# Designing an antibody Fv against a Brachyspira PTS sugar transporter subunit IIB

Target, PTS sugar transporter subunit IIB: MKKILVVCRTGMGTSMLLKIKVEQIISSLNLDAEVYHDVTSAISVYNDIDILITMKDLADEFKGKFPIVIGVASINKEEIKSKILEALK

Starting Fv, with heavy (HC) and light (LC) chains each numbered sequentially: VH: EVQLQQPGPVLVKPGASVRMSCKASGYTFTSSDINWVKQSHGKSLEWIGIINPRYGTTKYNQKFKGKATLTVDTSSSTAYMELNSLTSEDSAVYYCTRYYFDVKVDILIQYWGQGTSVTVSS VL: DVVLTQTPLSLPVNIGDQASISCKSTKSLLNDYGYHFLDWYLQKPGQSPQLLIYLNSNRASGVPDRFSGSGSGTDFTLKISRVEAEDLGVYYCFQNLETPTFGSGTKLEIK

Modelled complex:
């Protein structure tokens, strides 16, 4: 089972929305994953995350801190899905 | 079926502490956050905070920092809230709640406990 | 903190009337990606609150289509096209763009 963390700088509501989009994608890909969401200030307590998903402007800050770090430009399911598939290759 | 079970009413004295439970069933407890909400009689609802059951991470409304402490026991699928230094202003109904997005039908569902009524009386 | 002000505080209606409830925010609830973080709740007498509308205009599970949400920025409206007895109770708006806060409440009651 993959563990996915979604973080946004703008608060818990926006990260929850991004989590929902990721859950829809995970379901459509039939992947075995759990998805969590939080704000960036809490990220250090997440010690068993396989994939971090965040906005593109934040992604470089976390490079090397997680096995996979995905930056997205928008809350758009097709963009997010494409980046998840590329990262899992 | 998903349930959040909360205990019935409690009567406590000023200055004491109370810990109330929220026992979850019907889903994987660690997969979803638990929120806590206060409702004083004749007043609006106030968000207290949220806890992630897997990682123990919390966020609090600043108004409740130092008043409320959120914890979980994953072995019993139970979330807890402790209120310290109780005053009459803490008399309220306290709810636990969780969101669930059902990806099969693309619908957001929110589950609420029945609420625990806390009465602080001398 | 974001303050949500509801009007009216009490809304007496007859069964079958249209009802309209306003929620005004001290801060825009539009995020950077075009979503309005404003939800609506109903609390029926003796019950826990229940989610009606999320993200301004999406009906939650089991909510009839006579309920609709609209608005943008700082101004939001919940409409009930034909009030039924089961719709009576207190309506709250709610935001979670920032630290979550609830509106002051609007009591929908029979004249």
């Amino acid at each position: 089972m993959k563990k996915i963390l979604v973080v946004c700088r703008t608060g818990m509501g926006t990260s929850m929305l991004l989590k929902i989009k990721v859950e829809q994608i995970i379901s459509s890909l039939n992947l075995d994953a759990e998805v969590y969401h939080d704000v960036t200030s809490a990220i250090s307590v997440y010690n068993d995350i396989d994939i971090l998903i965040t906005m593109k402007d934040l992604a470089d800050e976390f490079k090397g801190k997680f096995p996979i770090v995905i930056g997205v430009a928008s809350i758009n399911k097709e963009e997010i899905k494409s980046k998840i598939l590329e990262a899992l290759k | 079926e998903v349930q959040l079970q909360q205990p019935g009413p409690v009567l406590v004295k000023p200055g004491a502490s109370v810990r109330m439970s929220c026992k979850a069933s019907g889903y994987t407890f660690t997969s979803s956050d638990i929120n806590w909400v206060k409702q004083s009689h004749g007043k609006s609802l106030e968000w207290i905070g949220i806890i992630n059951p897997r990682y123990g991470t919390t966020k609090y409304n600043q108004k409740f920092k130092g008043k409320a402490t959120l914890t979980v026991d994953t072995s019993s699928s139970t979330a807890y809230m402790e209120l310290n230094s109780l005053t009459s202003e803490d008399s309220a109904v306290y709810y636990c709640t969780r969101y669930y997005f059902d990806v099969k039908v693309d619908i957001l569902i929110q589950y609420w406990g029945q609420g625990t009524s806390v009465t602080v009386s001398s | 903190d974001v303050v949500l002000t509801q009007t009216p505080l009490s809304l007496p209606v007859n069964i079958g009337d249209q009802a309209s409830i306003s929620c005004k925010s001290t801060k825009s609830l539009l995020n950077d990606y075009g979503y309005h973080f404003l939800d609506w709740y109903l609390q029926k007498p003796g019950q826990s609150p229940q989610l009606l509308i999320y993200l301004n205009s999406n009906r939650a599970s089991g909510v009839p289509d006579r309920f609709s949400g609209s608005g943008s920025g700082t101004d939001f409206t919940l409409k009930i096209s034909r009030v039924e007895a089961e719709d009576l109770g207190v309506y709250y708006c709610f935001q979670n763009l920032e630290t979550p806060t609830f509106g002051s409440g609007t009591k929908l009651e029979i004249k």

All structures and changes in binding are computed predictions, and none has been confirmed by measurement.

## CDR-H2 and the flanking loops

Against the target, the HC T57W variant is predicted to perform far worse than the starting design, our first lead. In CDR-H2, T57 rests against target V45 and hydrogen-bonds to Y46. Tryptophan yields no reliable model of the complex, perhaps because its large ring has no room here.

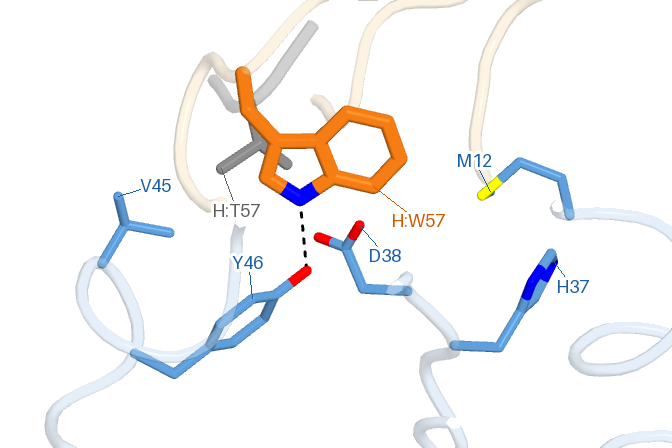
HC T57W near target H37, D38, V45 and Y46, with the old side chain gray, the new one orange and target residues blue. The close-ups each come from a single predicted structure, whose polar contacts are dashed; the description keeps to bonds found in a majority of the models.

The predicted affinity of the HC Y55H, HC F101L, LC Y33F variant decreases. In CDR-H2, H55 keeps contact with target Y36 and gains E34, but loses Y46 and the hydrogen bond to D48. L101 in CDR-H3 adds target K21, and F33 in CDR-L1 adds V72 and A73. The whole pose shifts, so no single mutation can be blamed.

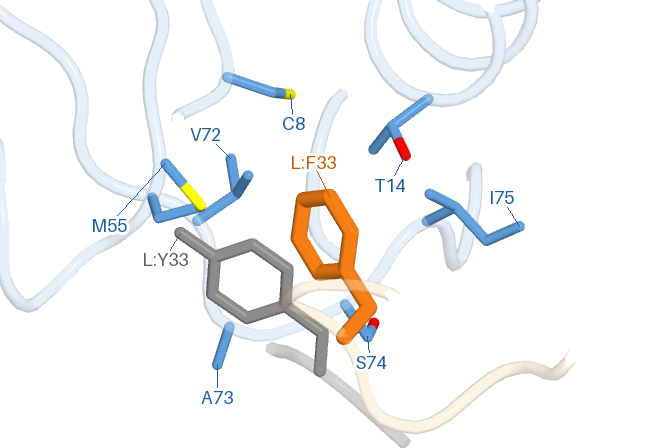
LC Y33F near target T14, M55, V72, A73, S74 and I75, with the old binder superposed on the new pose.

## The light chain around target G13 and T14

The binder bearing LC N96L is predicted to engage the target about as tightly as the current lead does. This CDR-L3 position keeps its hydrogen bond to target G13, which joins backbone to backbone. Leucine adds packing against M12, G13 and M16, possibly offset by loss of the salt bridge between HC K59 and target D38. We keep N96.

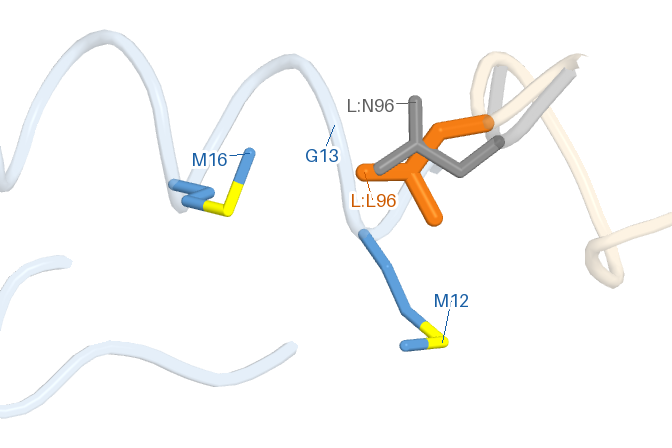
LC N96L beside target M12, G13 and M16.

Against the target, the LC N31F variant is predicted to perform better, and it becomes the current lead. In CDR-L1, asparagine hydrogen-bonds to target T14, whereas phenylalanine packs against T14 and I75. Covering their nonpolar surfaces probably repays the lost bond. Nearby, LC Y35 gains a hydrogen bond to target K21.

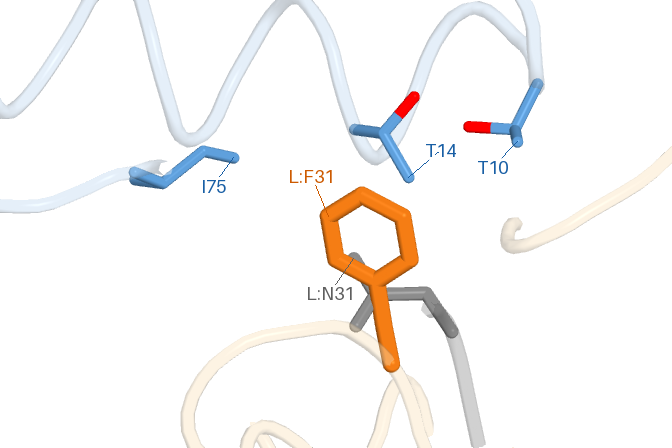
LC N31F beside target T10, T14 and I75.

## The heavy chain at target E34 and Y36

The predicted affinity of the HC S31R, HC Y55W, HC Y100H variant increases, and all three mutations enter the lead. R31 in CDR-H1 reaches target E34, where serine had no stable contact. W55 gives up tyrosine's hydrogen bond to target D48 but spreads over L5, Y36, V45, Y46 and I49, a hydrophobic patch that plausibly suits the larger ring. Position 100 in CDR-H3 has no lasting contact before or after. The credit belongs to the set.

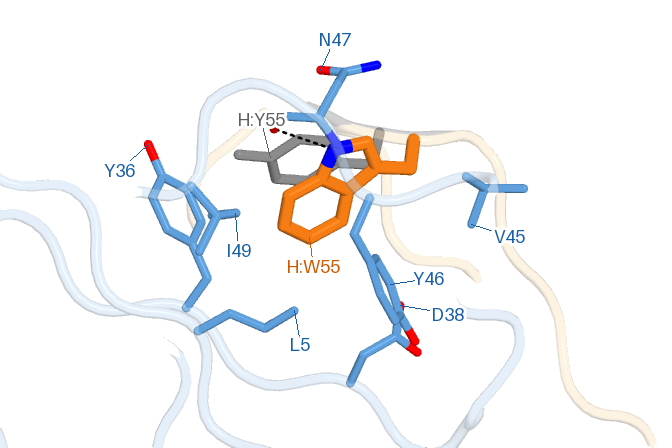
HC Y55W among target L5, Y36, V45, Y46 and I49.

## Contacts across both chains

The binder bearing LC Y33D is expected to engage the target about as tightly as the current lead does. By now Y33 packs against and hydrogen-bonds to target N76. Aspartate makes no persistent contact, which suggests that this interaction contributes little. The lead retains tyrosine.

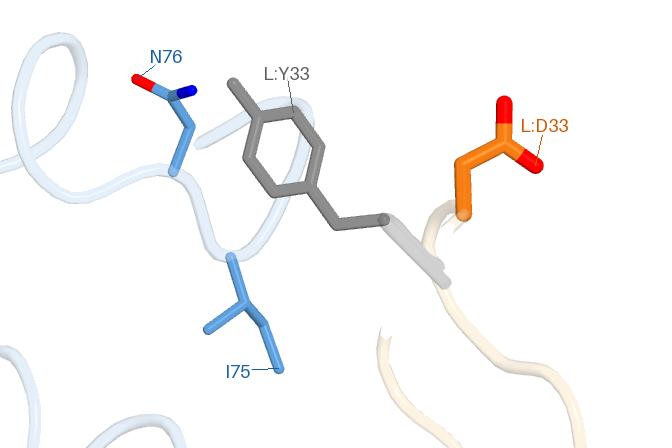
LC Y33D near target I75 and N76.

Against the target, the HC F101A, LC Y33A, LC P100V variant is predicted to perform worse than the current lead. A101 keeps target I20 but loses Q24, A33 loses N76, and V100 in CDR-L3 only grazes M12, where proline packed. Since Y33D is tolerated, the reduced packing at the other two positions is the likelier cause.

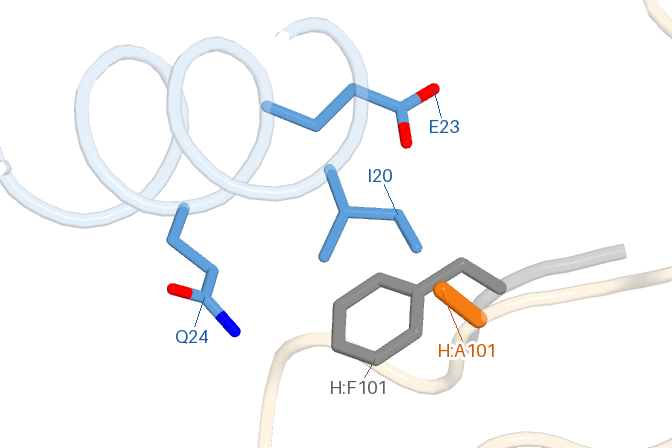
HC F101A beside target I20, E23 and Q24.

The computed affinity of the HC D33Y, HC D106H variant falls sharply. D33 in CDR-H1 hydrogen-bonds to target H37, and D106 in CDR-H3 to Q24. Replacing both small acidic groups with rings leaves no dependable pose. Lost bonds or crowding at either site could be responsible.

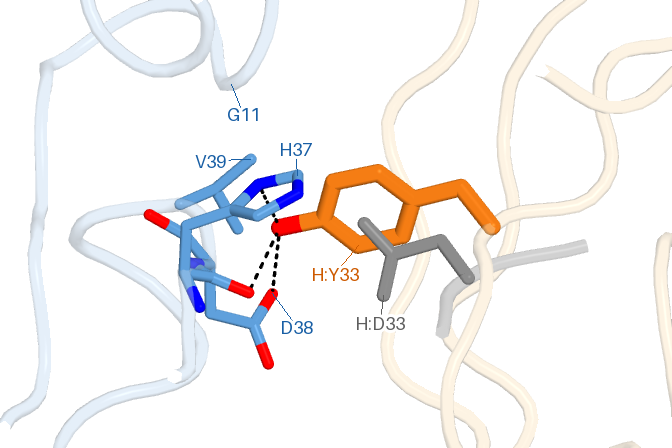
HC D33Y near target G11, H37, D38 and V39.

The binder bearing HC R31S, HC W55Y and LC F31N is predicted to engage the target less tightly than the current lead does. These reversions lose target E34, withdraw from L5, V45 and I49, and leave only glancing contact with T14 and I75. Y55 regains its hydrogen bond to target D48, but apparently that cannot compensate.

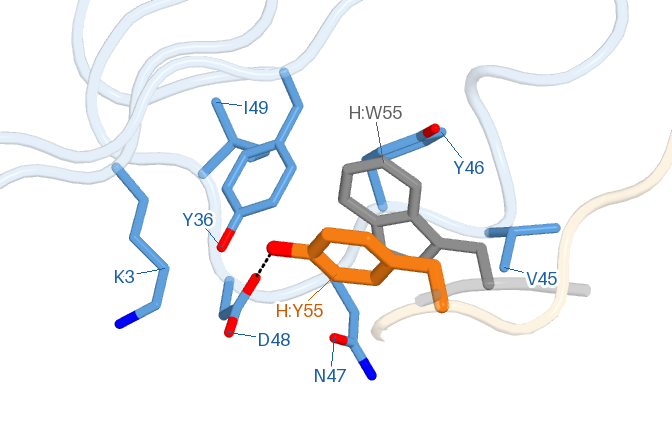
HC W55Y among target Y36, V45, Y46, D48 and I49.

## The heavy chain near target M12 and D38

Against the target, the HC N52R, HC V103K variant is predicted to perform worse than the current lead. R52 in CDR-H2 preserves the hydrogen bond to the target H37 backbone, and adds M12 packing and a salt bridge to D38. K103 in CDR-H3 keeps target S27 and trades Q24 for E23. HC W55 loses target L5 and HC K59 loses V39, but the contacts do not clearly explain the decline.

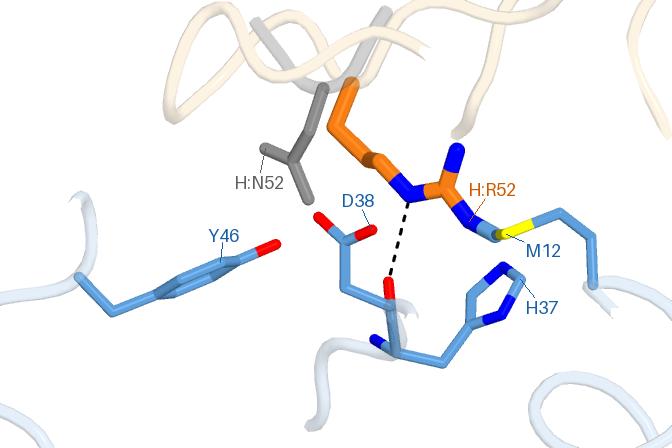
HC N52R beside target M12, H37, D38 and Y46.

The HC N35L variant's predicted affinity decreases. Asparagine at this CDR-H1 position only brushes target M12, while leucine packs against it. That seems a good hydrophobic match, yet HC N52 switches its hydrogen bond from target H37 to Y46, and HC W55 loses L5. Leucine may disturb the neighboring loop.

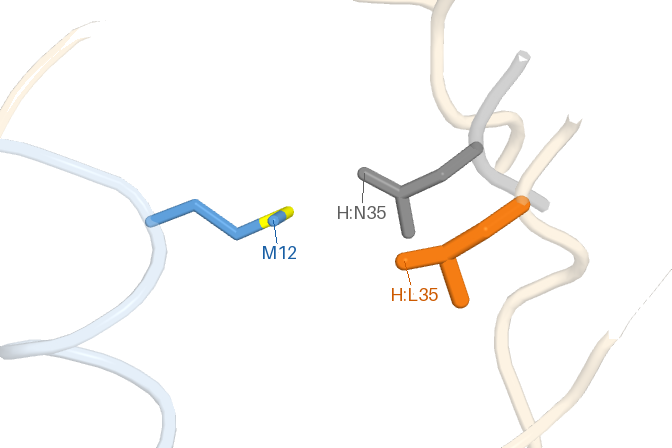
HC N35L beside target M12.

## CDR-L1 at target L17 and K21

The binder bearing LC Y35S is predicted to engage the target less tightly than the current lead does. Tyrosine lies against target L17 and K21 and hydrogen-bonds to K21. Serine also has a hydroxyl but seems too short, making only faint contact with L17 and I75.

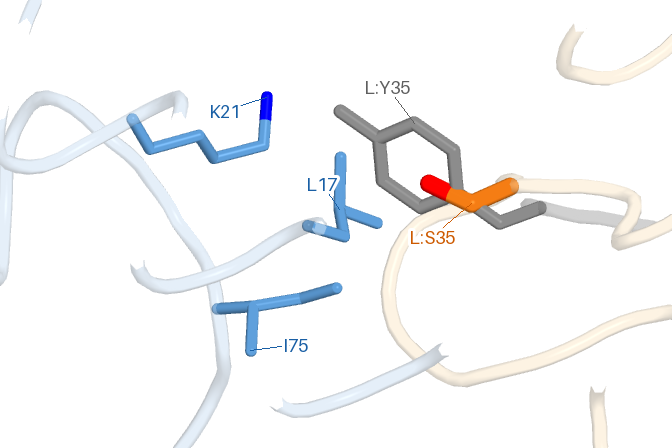
LC Y35S near target L17, K21 and I75.

Against the target, the LC Y35G variant is predicted to perform far worse than the current lead. Glycine keeps no stable contact, and LC F31 shifts from target T14 to L17. Both truncations suggest that tyrosine's bulk and reach matter, and glycine may also loosen the loop.

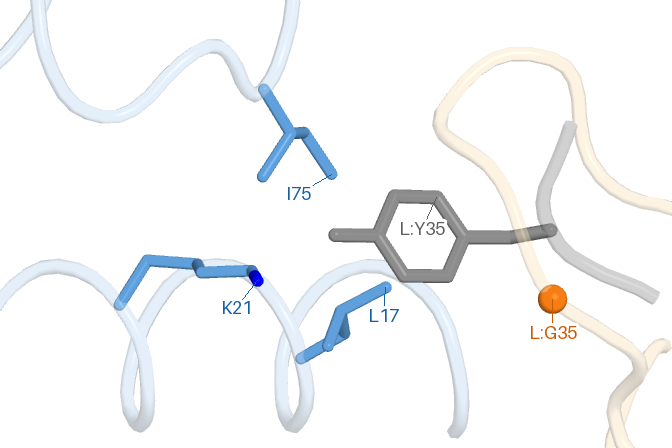
LC Y35G near target L17, K21 and I75.

## CDR-H2 along target Y36 to Y46

The predicted affinity of the HC N52Q, HC T57A variant increases, making it the current lead. Q52 exchanges the hydrogen bond to the target H37 backbone for packing against Y36. T57, by now bonded to target D38 and touching T40, gives way to an alanine against V45 and Y46. HC R31 also forms a salt bridge with target E34. A small residue at 57 may let the loop settle, consistent with T57W, though neither mutation is tested alone.

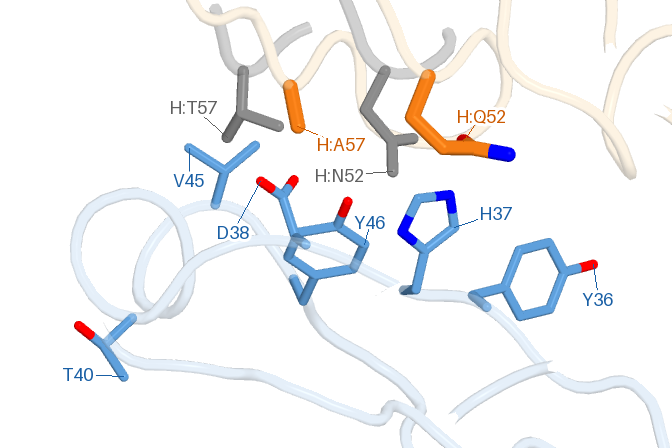
HC T57A and HC N52Q among target Y36, H37, D38, T40, V45 and Y46.

## CDR-H3 and CDR-L3 along the target helix

The binder bearing HC V103Y and LC N96S is expected to engage the target less tightly than the current lead does. Y103 keeps target S27 and trades E23 for Q24. S96 preserves the backbone bond to target G13 but no longer packs against it. Either poorly fitting bulk at 103 or lost packing at 96 could explain the drop.

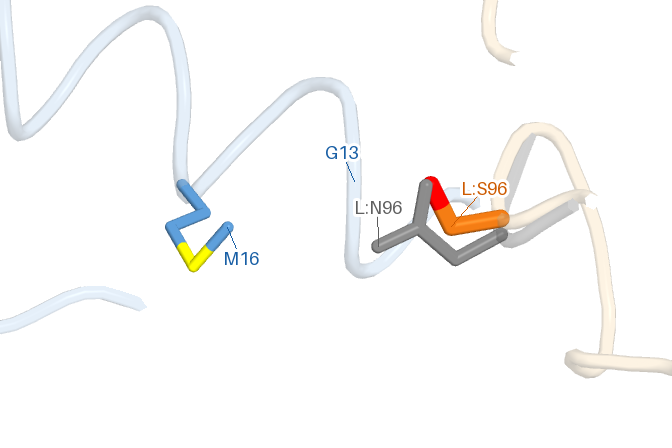
LC N96S beside target G13 and M16.

## What the target asks of a binder

The best design carries HC S31R, N52Q, Y55W, T57A and Y100H with LC N31F. It is predicted to bind far better than the start, with a confidently modelled interface.

Final sequence: VH: EVQLQQPGPVLVKPGASVRMSCKASGYTFTRSDINWVKQSHGKSLEWIGIIQPRWGATKYNQKFKGKATLTVDTSSSTAYMELNSLTSEDSAVYYCTRYHFDVKVDILIQYWGQGTSVTVSS VL: DVVLTQTPLSLPVNIGDQASISCKSTKSLLFDYGYHFLDWYLQKPGQSPQLLIYLNSNRASGVPDRFSGSGSGTDFTLKISRVEAEDLGVYYCFQNLETPTFGSGTKLEIK

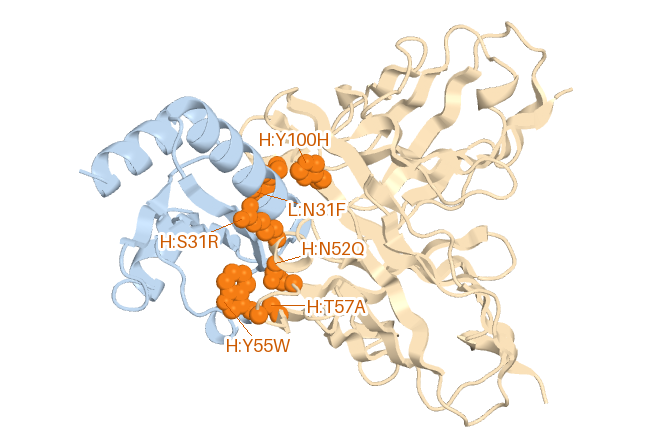
The final complex, with the target pale blue, the binder pale orange and side chains that differ from the start as orange spheres.

The predictions favor aromatic side chains in CDR-L1: LC F31 over target T14 and I75, and LC Y35 at L17 and K21. Single mutations support both. LC Y33 appears more dispensable, and LC 96 accepts asparagine or leucine while its backbone holds target G13.

On the heavy chain, evidence from combined mutations favors W55 over target Y36, Y46 and I49, glutamine at 52 with a small residue at 57, and a positive R31 facing E34. It also argues for retaining HC F101 and V103 against the target helix, and HC D33 and D106 as partners for target H37 and Q24.

The predictions advise against tryptophan at HC 57, leucine at HC 35, shortening LC Y35, and replacing both of those aspartates with rings. Added packing or a new salt bridge does not by itself ensure tighter predicted binding.